# Designing a minibinder for a Rhodospirillales histidine kinase

How does a small, highly charged protein grip a surface made mostly of oily side chains? This site, on a sensory transduction histidine kinase from Rhodospirillales, sets a hydrophobic helix beside strands bearing aromatic rings, with an arginine and an aspartate among them. A binder has to cover the nonpolar surface while accommodating those charges.

Target sequence: MVAALMDVIPHPIFFKGRDGRYLGCNSHFCQMLGYGYEEVVGKTVFEIAPSNLAQVYHEADLKLMEAGGTQCYASSVKYGDGLTRRGVFFKSVFHDKDGAPAGLVGMFYPMEFMLHVIDM

Starting binder, 68 residues: MSEDDDDRDERIRRSIRRRFSPAEIRVQVAALEQLLAASSKNPDSVDYLTDEEVAVIARFIDKLRRAL

A model of the two together, with the target as the first chain:
Amino acid sequence: MVAALMDVIPHPIFFKGRDGRYLGCNSHFCQMLGYGYEEVVGKTVFEIAPSNLAQVYHEADLKLMEAGGTQCYASSVKYGDGLTRRGVFFKSVFHDKDGAPAGLVGMFYPMEFMLHVIDM
Amino acid sequence: MSEDDDDRDERIRRSIRRRFSPAEIRVQVAALEQLLAASSKNPDSVDYLTDEEVAVIARFIDKLRRAL
Repeated sequence: MVAALMDVIPHPIFFKGRDGRYLGCNSHFCQMLGYGYEEVVGKTVFEIAPSNLAQVYHEADLKLMEAGGTQCYASSVKYGDGLTRRGVFFKSVFHDKDGAPAGLVGMFYPMEFMLHVIDM
Repeated sequence: MSEDDDDRDERIRRSIRRRFSPAEIRVQVAALEQLLAASSKNPDSVDYLTDEEVAVIARFIDKLRRAL
């Protein structure tokens, strides 16, 4: 149910815990990276992305978890086809039942998606 | 404004409204405006955006805003 609901959103979506490990993702995220779901869950960004990009994501995630709220920044993602593409990350902290920060949820908009919308 | 421009604008608005609620649009616009305000033309900056990227994001913000 939850995974199917996340796939209704036509963008790569991912979840990470406080330890920086992926808790889950939708099929669009998997398609982007060229991984299966089981190859993503439990991994860090350093295990699935080029080190230079992983460092950017890691540092951004640390800042977001410290500050709370929402984060938006431009960066690059290496896709499963071997090409690196620019886009915008939107990330937000989510909280557990006690109100403590539990992790983050994120979404990636490639520049090509935004360009498609403005050129429709 | 021509009829063709009005029709295209309405198709874009419908497409955006189909994908996003008004609340989602407002959050995205605010976040993207902040991204542009913080942007840098220094390629060594973490806030670096090219002129083309700034233009794409600014036009995307405009289309989102017009769909509210």

All structures and outcomes here are model predictions, and none has been checked by experiment.

The binder has three helices. Helix 1 lies against the target's F113, V117 and M120. Helix 2 covers the strand residues C72, Y73, V88, F90 and Y109. Helix 3 runs along the target helix from M111 to D119 and also reaches R86. A script chooses the substitutions, applying each set to the best design so far.

## 1. Q28L and L32F

Per the model, Q28L with L32F moves binding sharply downward from the starting design. On helix 2, L28 still touches the target's F90 and Y109 but cannot keep glutamine's hydrogen bond to Y109. The larger F32 reaches beyond F90 to V88 and M114, while the binder's A31 loses target C72. The ring may crowd the interface, though neither substitution is tested alone.

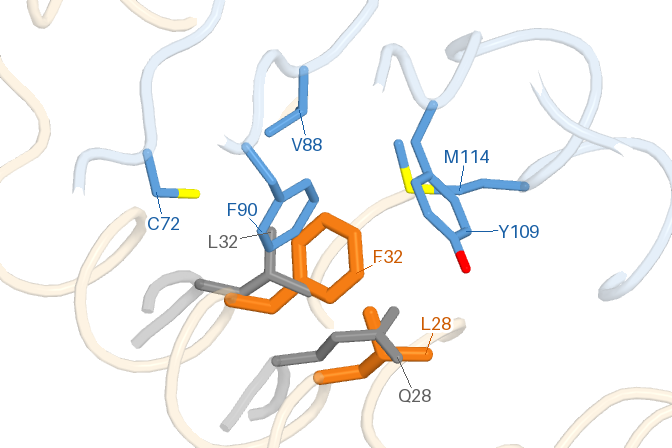
L32F and Q28L near the target's C72, F90, Y109 and M114, with old side chains gray, new ones orange and target residues blue. Dashes in these pictures mark polar contacts in a single prediction; the description keeps to bonds found in a majority of the models.

## 2. F20I, L49I and F60D

The predicted verdict on F20I, L49I and F60D is strongly destabilizing for binding. The model finds no reliable placement for this variant. Previously, the loop residue F20 touched the target's Y109, L49 grazed A74 and R86, and F60 on helix 3 nestled among Y109, F113, M114, V117 and I118. Aspartate is the likeliest culprit, since burying a charge among such residues is costly.

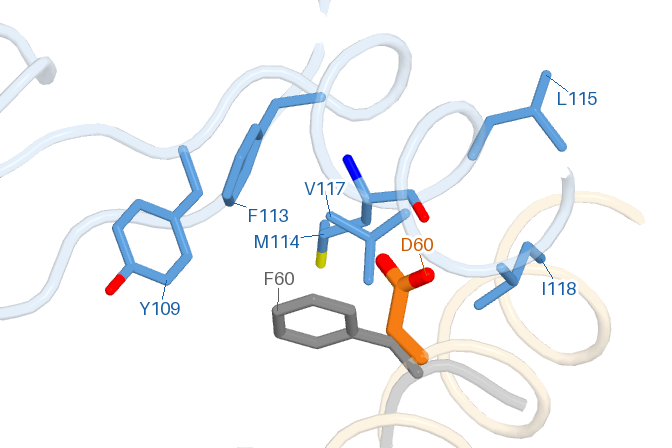
F60D, with the variant laid onto the earlier design's pose, beside the target's Y109, F113, M114, V117 and I118.

## 3. S15F, R18A and V56I

If S15F, R18A and V56I are applied, binding is expected to go up. On helix 1, serine 15 reached only the target's M120, whereas phenylalanine also covers F113 and V117. I56 keeps valine's partners, M114 and L115, and position 18 has no lasting target contact either way. The added nonpolar coverage is a plausible source of the gain, although credit belongs to the set. This becomes the best design so far, with all three substitutions carried forward.

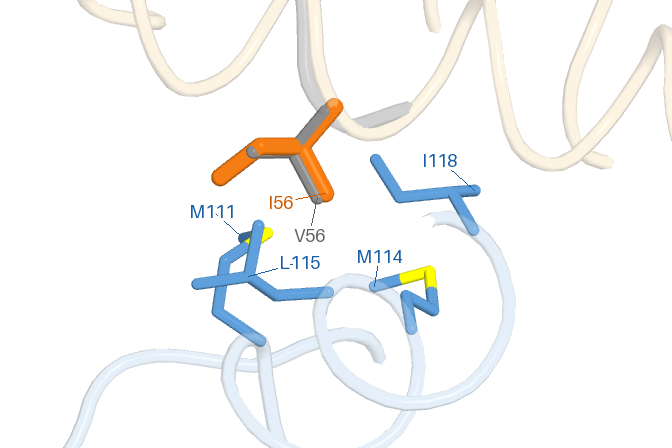
V56I beside the target's M111, M114, L115 and I118.

## 4. L35M, Y48M and F60Y

The variant with L35M, Y48M and F60Y is predicted to bind about as tightly as the best design so far. M35 preserves leucine's contacts with the target's C72, Y73 and V88. The loop's hydrogen bond to target R86 survives at M48 because it uses the binder's backbone. Y60 keeps a ring against F113, M114 and V117 but loses Y109 and I118. These replacements appear tolerated, and none is kept.

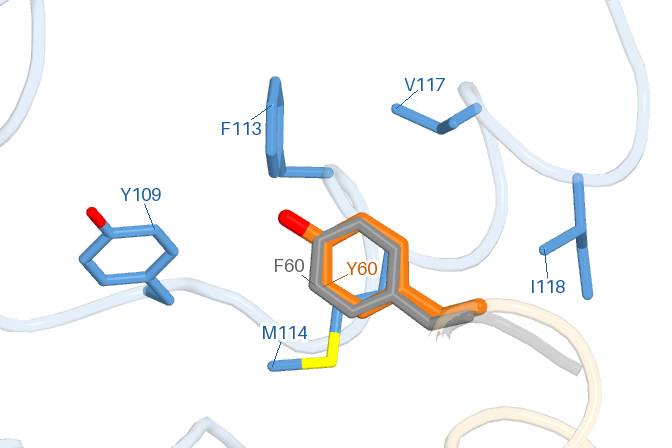
F60Y among the target's Y109, F113, M114, V117 and I118.

## 5. L49S, F60W and K63T

L49S, F60W and K63T together raise a flag for a predicted affinity loss. W60 holds the target helix but loses Y109, and the short T63 only brushes I118, where lysine rested. Position 49 remains marginal. The binder's I16 also loses target V117, and Q28 loses its hydrogen bond, so the bulky tryptophan may be nudging its neighbors out of place.

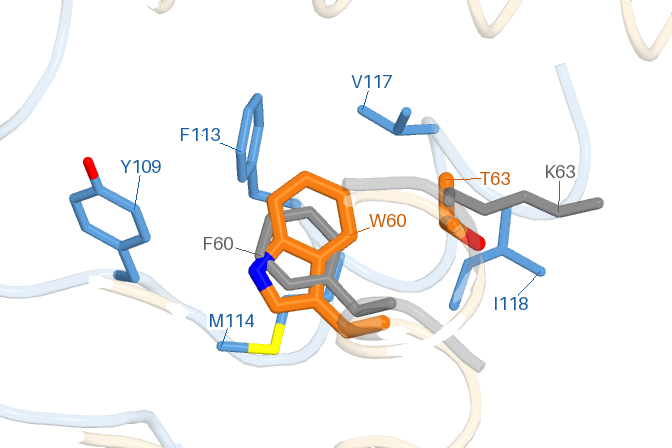
F60W and K63T beside the target's Y109, F113, M114, V117 and I118.

## 6. A31R and R59Q

With A31R and R59Q, modelled binding moves neither up nor down to speak of. R31 retains alanine's contacts with the target's C72 and F90 and adds a hydrogen bond to T70. On helix 3, Q59 still touches I118 but gives up the salt bridge to D119. A gain and a loss could be cancelling, or both interactions could matter little. The pair is not retained.

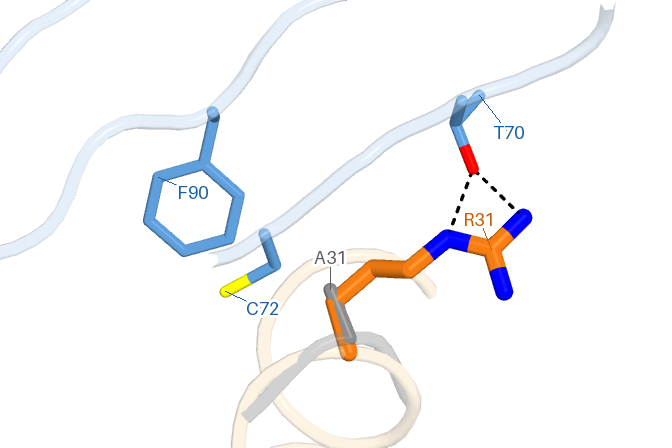
A31R next to the target's T70, C72 and F90.

## 7. R8L and E53N

For R8L and E53N, the computed verdict is a large destabilization of binding. L8 on helix 1 hardly reaches the target's M120, which arginine lay against. N53 on helix 3 still touches M111, but a shorter, neutral amide cannot reproduce glutamate's salt bridge with R86. Losing that charge pair is a reasonable explanation, with a possible contribution from position 8.

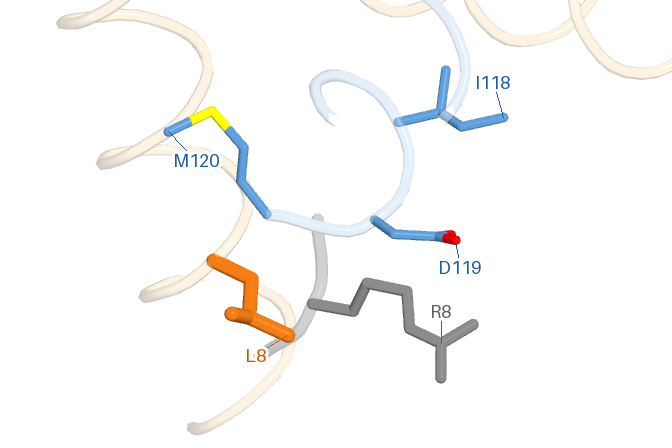
R8L near the target's I118, D119 and M120.

## 8. R19V and E53M

Apply R19V and E53M, and predicted binding falls steeply. At position 19 on helix 1, valine touches the target's P10, as arginine does in the best design so far. M53 lies against both R86 and M111, yet forms no salt bridge. This second loss suggests that touching the target's arginine is a poor replacement for pairing with its charge.

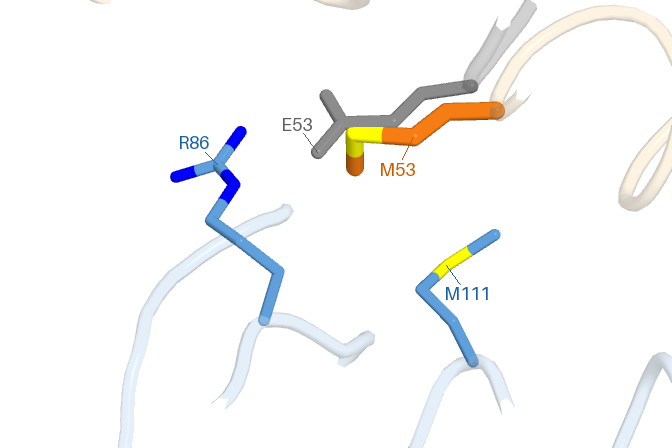
E53M beside the target's R86 and M111.

## 9. R19I and R59P

The R19I and R59P variant binds less tightly in the model than the best design so far. I19 keeps the target's P10, and P59 keeps I118 but loses the D119 salt bridge. Glutamine lost that bridge without a net penalty in design 6, so proline's tendency to distort helices may matter more. Consistent with a disturbed fit, the binder's F60 loses target I118 and I16 loses V117.

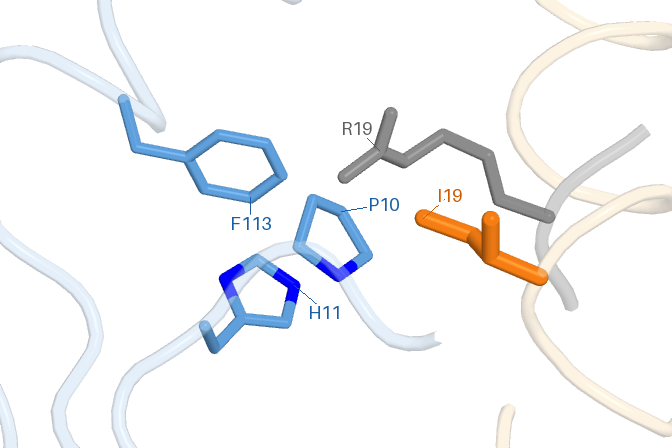
R19I near the target's P10, H11 and F113.

## 10. I12F, F15V and F60V

The flag on I12F, F15V and F60V is a large predicted affinity loss. The binder shifts on the target. F12 adds V117 to its M120 contact, but V15 leaves F113, V117 and M120 for the target's V8. V60 retains only M114 and I118. New hydrogen bonds from the binder's K63 to the target backbone do not rescue the design, probably because two small valines leave too much nonpolar surface uncovered.

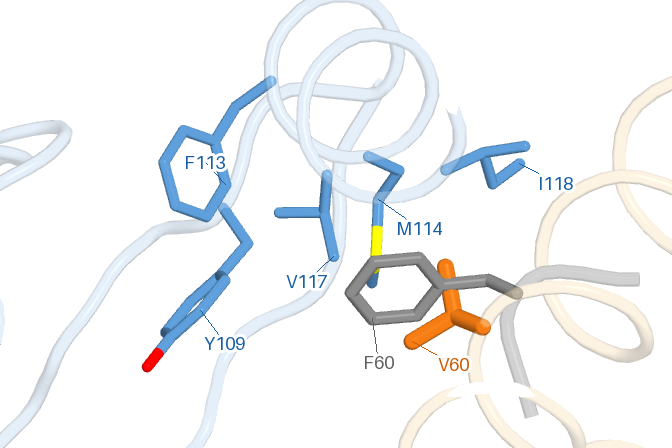
F60V with the target's Y109, F113, M114, V117 and I118.

## 11. L35A and F60R

According to the model, L35A with F60R sends binding far downward. No dependable bound arrangement emerges, so the explanation rests on the old contacts. Alanine is probably too short to cover the target's C72, Y73 and V88 as leucine did, and arginine brings a charge to the oily patch that F60 occupied.

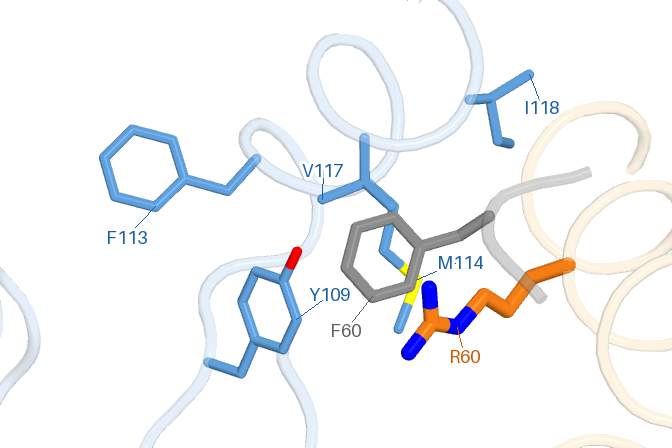
F60R beside the target's Y109, F113, M114, V117 and I118.

## 12. D5P and R8K

D5P and R8K earn a predicted verdict of roughly neutral for binding. Position 5, near the start of helix 1, has no persistent target contact before or after. K8 keeps a positive charge and touches the target's D119 instead of M120. This end of the binder seems to have some latitude, and the best design so far stands.

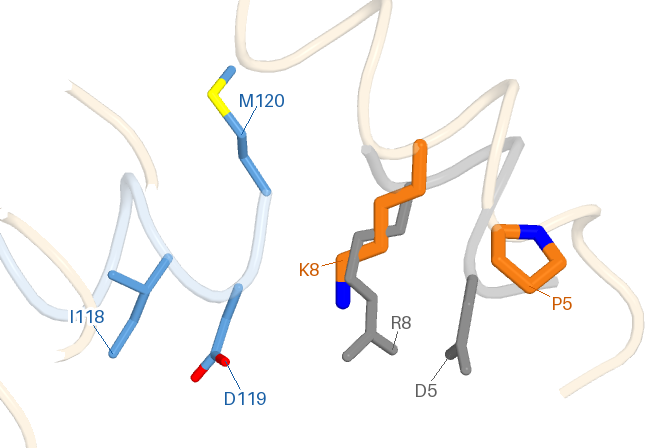
R8K and D5P, with the target's I118, D119 and M120.

## 13. R11M, L35M and F60V

If the binder takes R11M, L35M and F60V, binding is expected to drop greatly. The model cannot place it with confidence. Methionine lacks the group that R11, on helix 1, uses to hydrogen-bond to the backbone of target M120. M35 was tolerated against the target's strands in design 4, so suspicion falls on position 11 and the missing ring at 60.

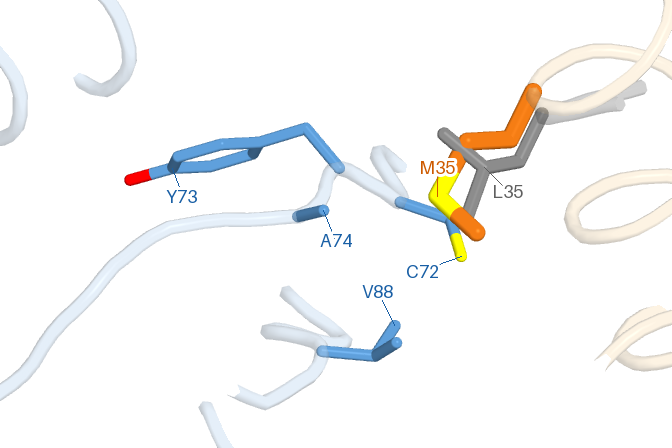
L35M near the target's C72, Y73, A74 and V88.

## 14. Q28Y and L35E

The complex carrying Q28Y and L35E is computed to be much weaker than that of the best design so far. Y28 touches the target's F90 but loses Y109 entirely. E35 keeps Y73 and gains a hydrogen bond to the A74 backbone, while giving up C72 and V88. That bond probably cannot repay the lost packing and the cost of bringing a carboxylate onto this surface.

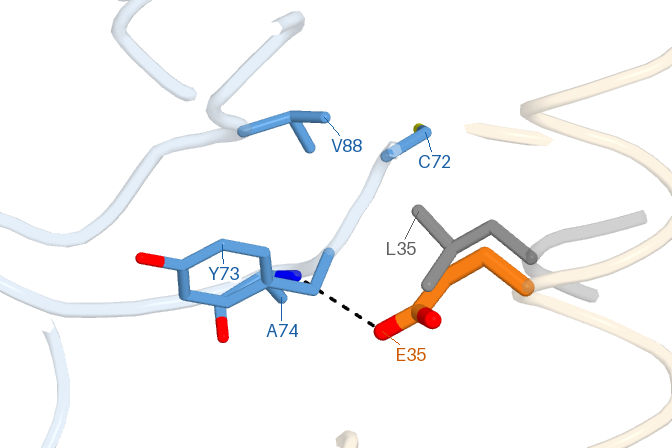
L35E beside the target's C72, Y73, A74 and V88.

## 15. R11V and F60K

R11V with F60K is flagged for a major loss of predicted affinity. Again the binder's position is uncertain. Valine cannot make arginine's hydrogen bond to the target's M120 backbone, and lysine puts a charge where phenylalanine met the hydrophobic helix. Charges of both signs at position 60 have now accompanied large losses, suggesting that this patch wants a neutral partner.

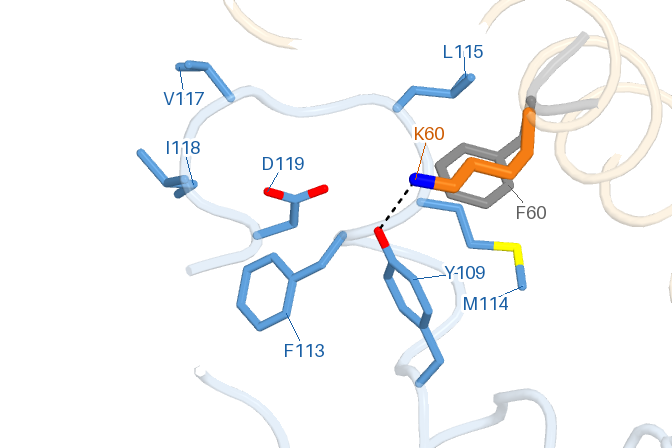
F60K near the target's Y109, F113, M114, V117, I118 and D119.

## 16. Q28E, Y48F and E53L

After Q28E, Y48F and E53L, modelled binding moves a long way down. E28 preserves glutamine's contacts, including the hydrogen bond to target Y109, though it adds a charge beside aromatic rings. L53 keeps M111 but loses the R86 salt bridge, and F48 no longer makes the backbone hydrogen bond to R86. Leaving that target arginine without either partner likely accounts for much of the loss.

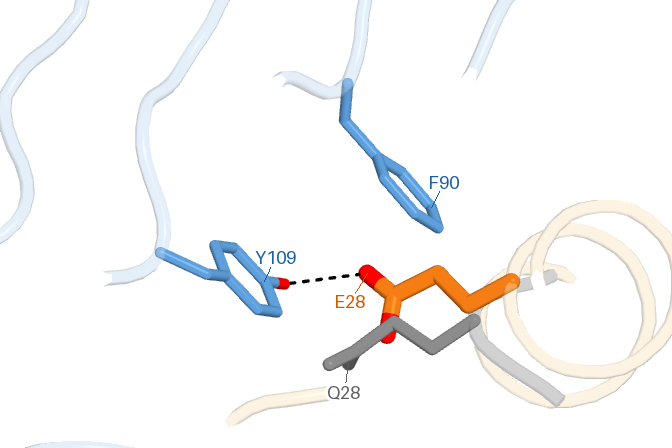
Q28E beside the target's F90 and Y109.

## 17. Q28M and A31G

The predicted verdict on Q28M and A31G is stabilizing for binding. M28 lies against the target's F90 and Y109 without a hydrogen bond, and G31 only skims C72 and F90. Nearby, the binder's L32 gains target V88, L35 gains A74 and F20 gains F113, although F60 loses Y109 and I57 loses M114.

Flexible methionine and tiny glycine may together let helix 2 settle more snugly. The Y109 hydrogen bond appears dispensable, so its loss alone is unlikely to explain design 1. Both substitutions carry forward into the new best design so far.

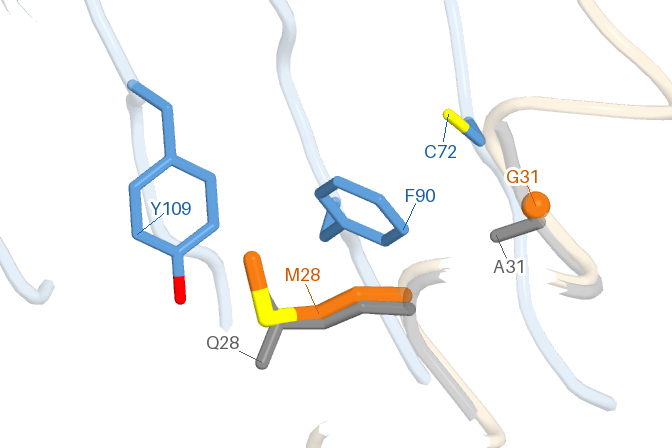
Q28M and A31G near the target's C72, F90 and Y109.

## 18. L32M and K63L

If L32M and K63L are added, binding is predicted to stay about flat. M32 keeps the target's F90 and trades V88 for M114. L63 adds V117 to lysine's I118 contact, while the binder's R59 loses its salt bridge and F60 loses I118. The contacts are reshuffled without evident benefit, and neither substitution is kept.

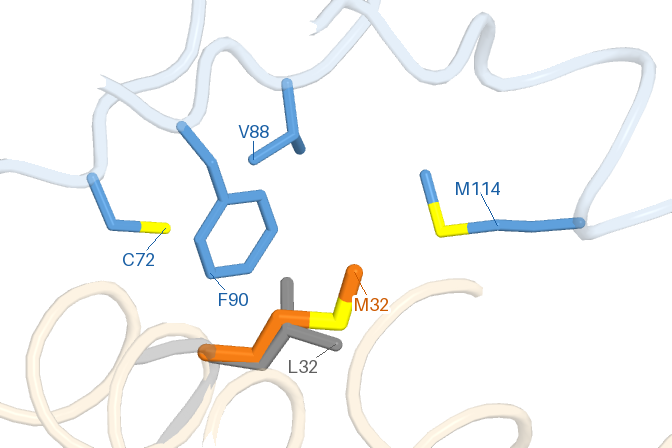
L32M among the target's C72, V88, F90 and M114.

## 19. M28I, R59L and F60L

The variant with M28I, R59L and F60L is modelled to bind far less tightly than the best design so far. I28 holds the target's F90 but loses Y109. L59 keeps I118 without the D119 salt bridge, and L60 retains M114, V117 and I118 but loses F113. All three replacements are hydrophobic, so reach and shape seem to matter as well as oiliness.

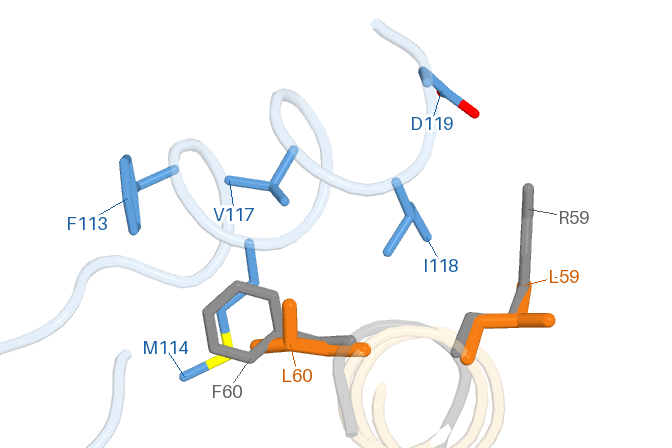
F60L and R59L beside the target's F113, M114, V117, I118 and D119.

## What this target wants

Design 17 is the best overall, carrying S15F, R18A, Q28M, A31G and V56I. It is predicted to bind far better than the starting design, with a confidently modelled interface.

Final sequence: MSEDDDDRDERIRRFIRARFSPAEIRVMVAGLEQLLAASSKNPDSVDYLTDEEVAIIARFIDKLRRAL

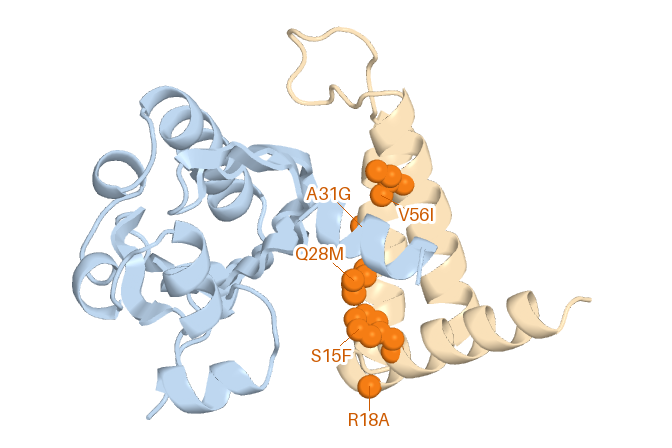
The whole final complex, with the target pale blue, the binder pale orange and side chains that differ from the start as orange spheres.

The predictions favor broad nonpolar coverage of the target helix. Binder position 60 suits phenylalanine, with tyrosine tolerated, while phenylalanine at 15 covers the target's F113, V117 and M120 and isoleucine at 56 meets M114 and L115. Against the strands, they favor methionine at 28 paired with glycine at 31, and leucine or methionine at 32 and 35.

Among polar interactions, the clearest preference is for binder E53 paired with target R86, since every design that replaces it fares much worse. The binder's R59 bridge to target D119 looks more negotiable.

Because substitutions come in groups, these preferences are inferences. The predictions argue against charged or smaller side chains at 60, tryptophan there, alanine or glutamate at 35, bulky rings at 28 or 32, proline within helix 3, and leaving the target's R86 without an acidic partner.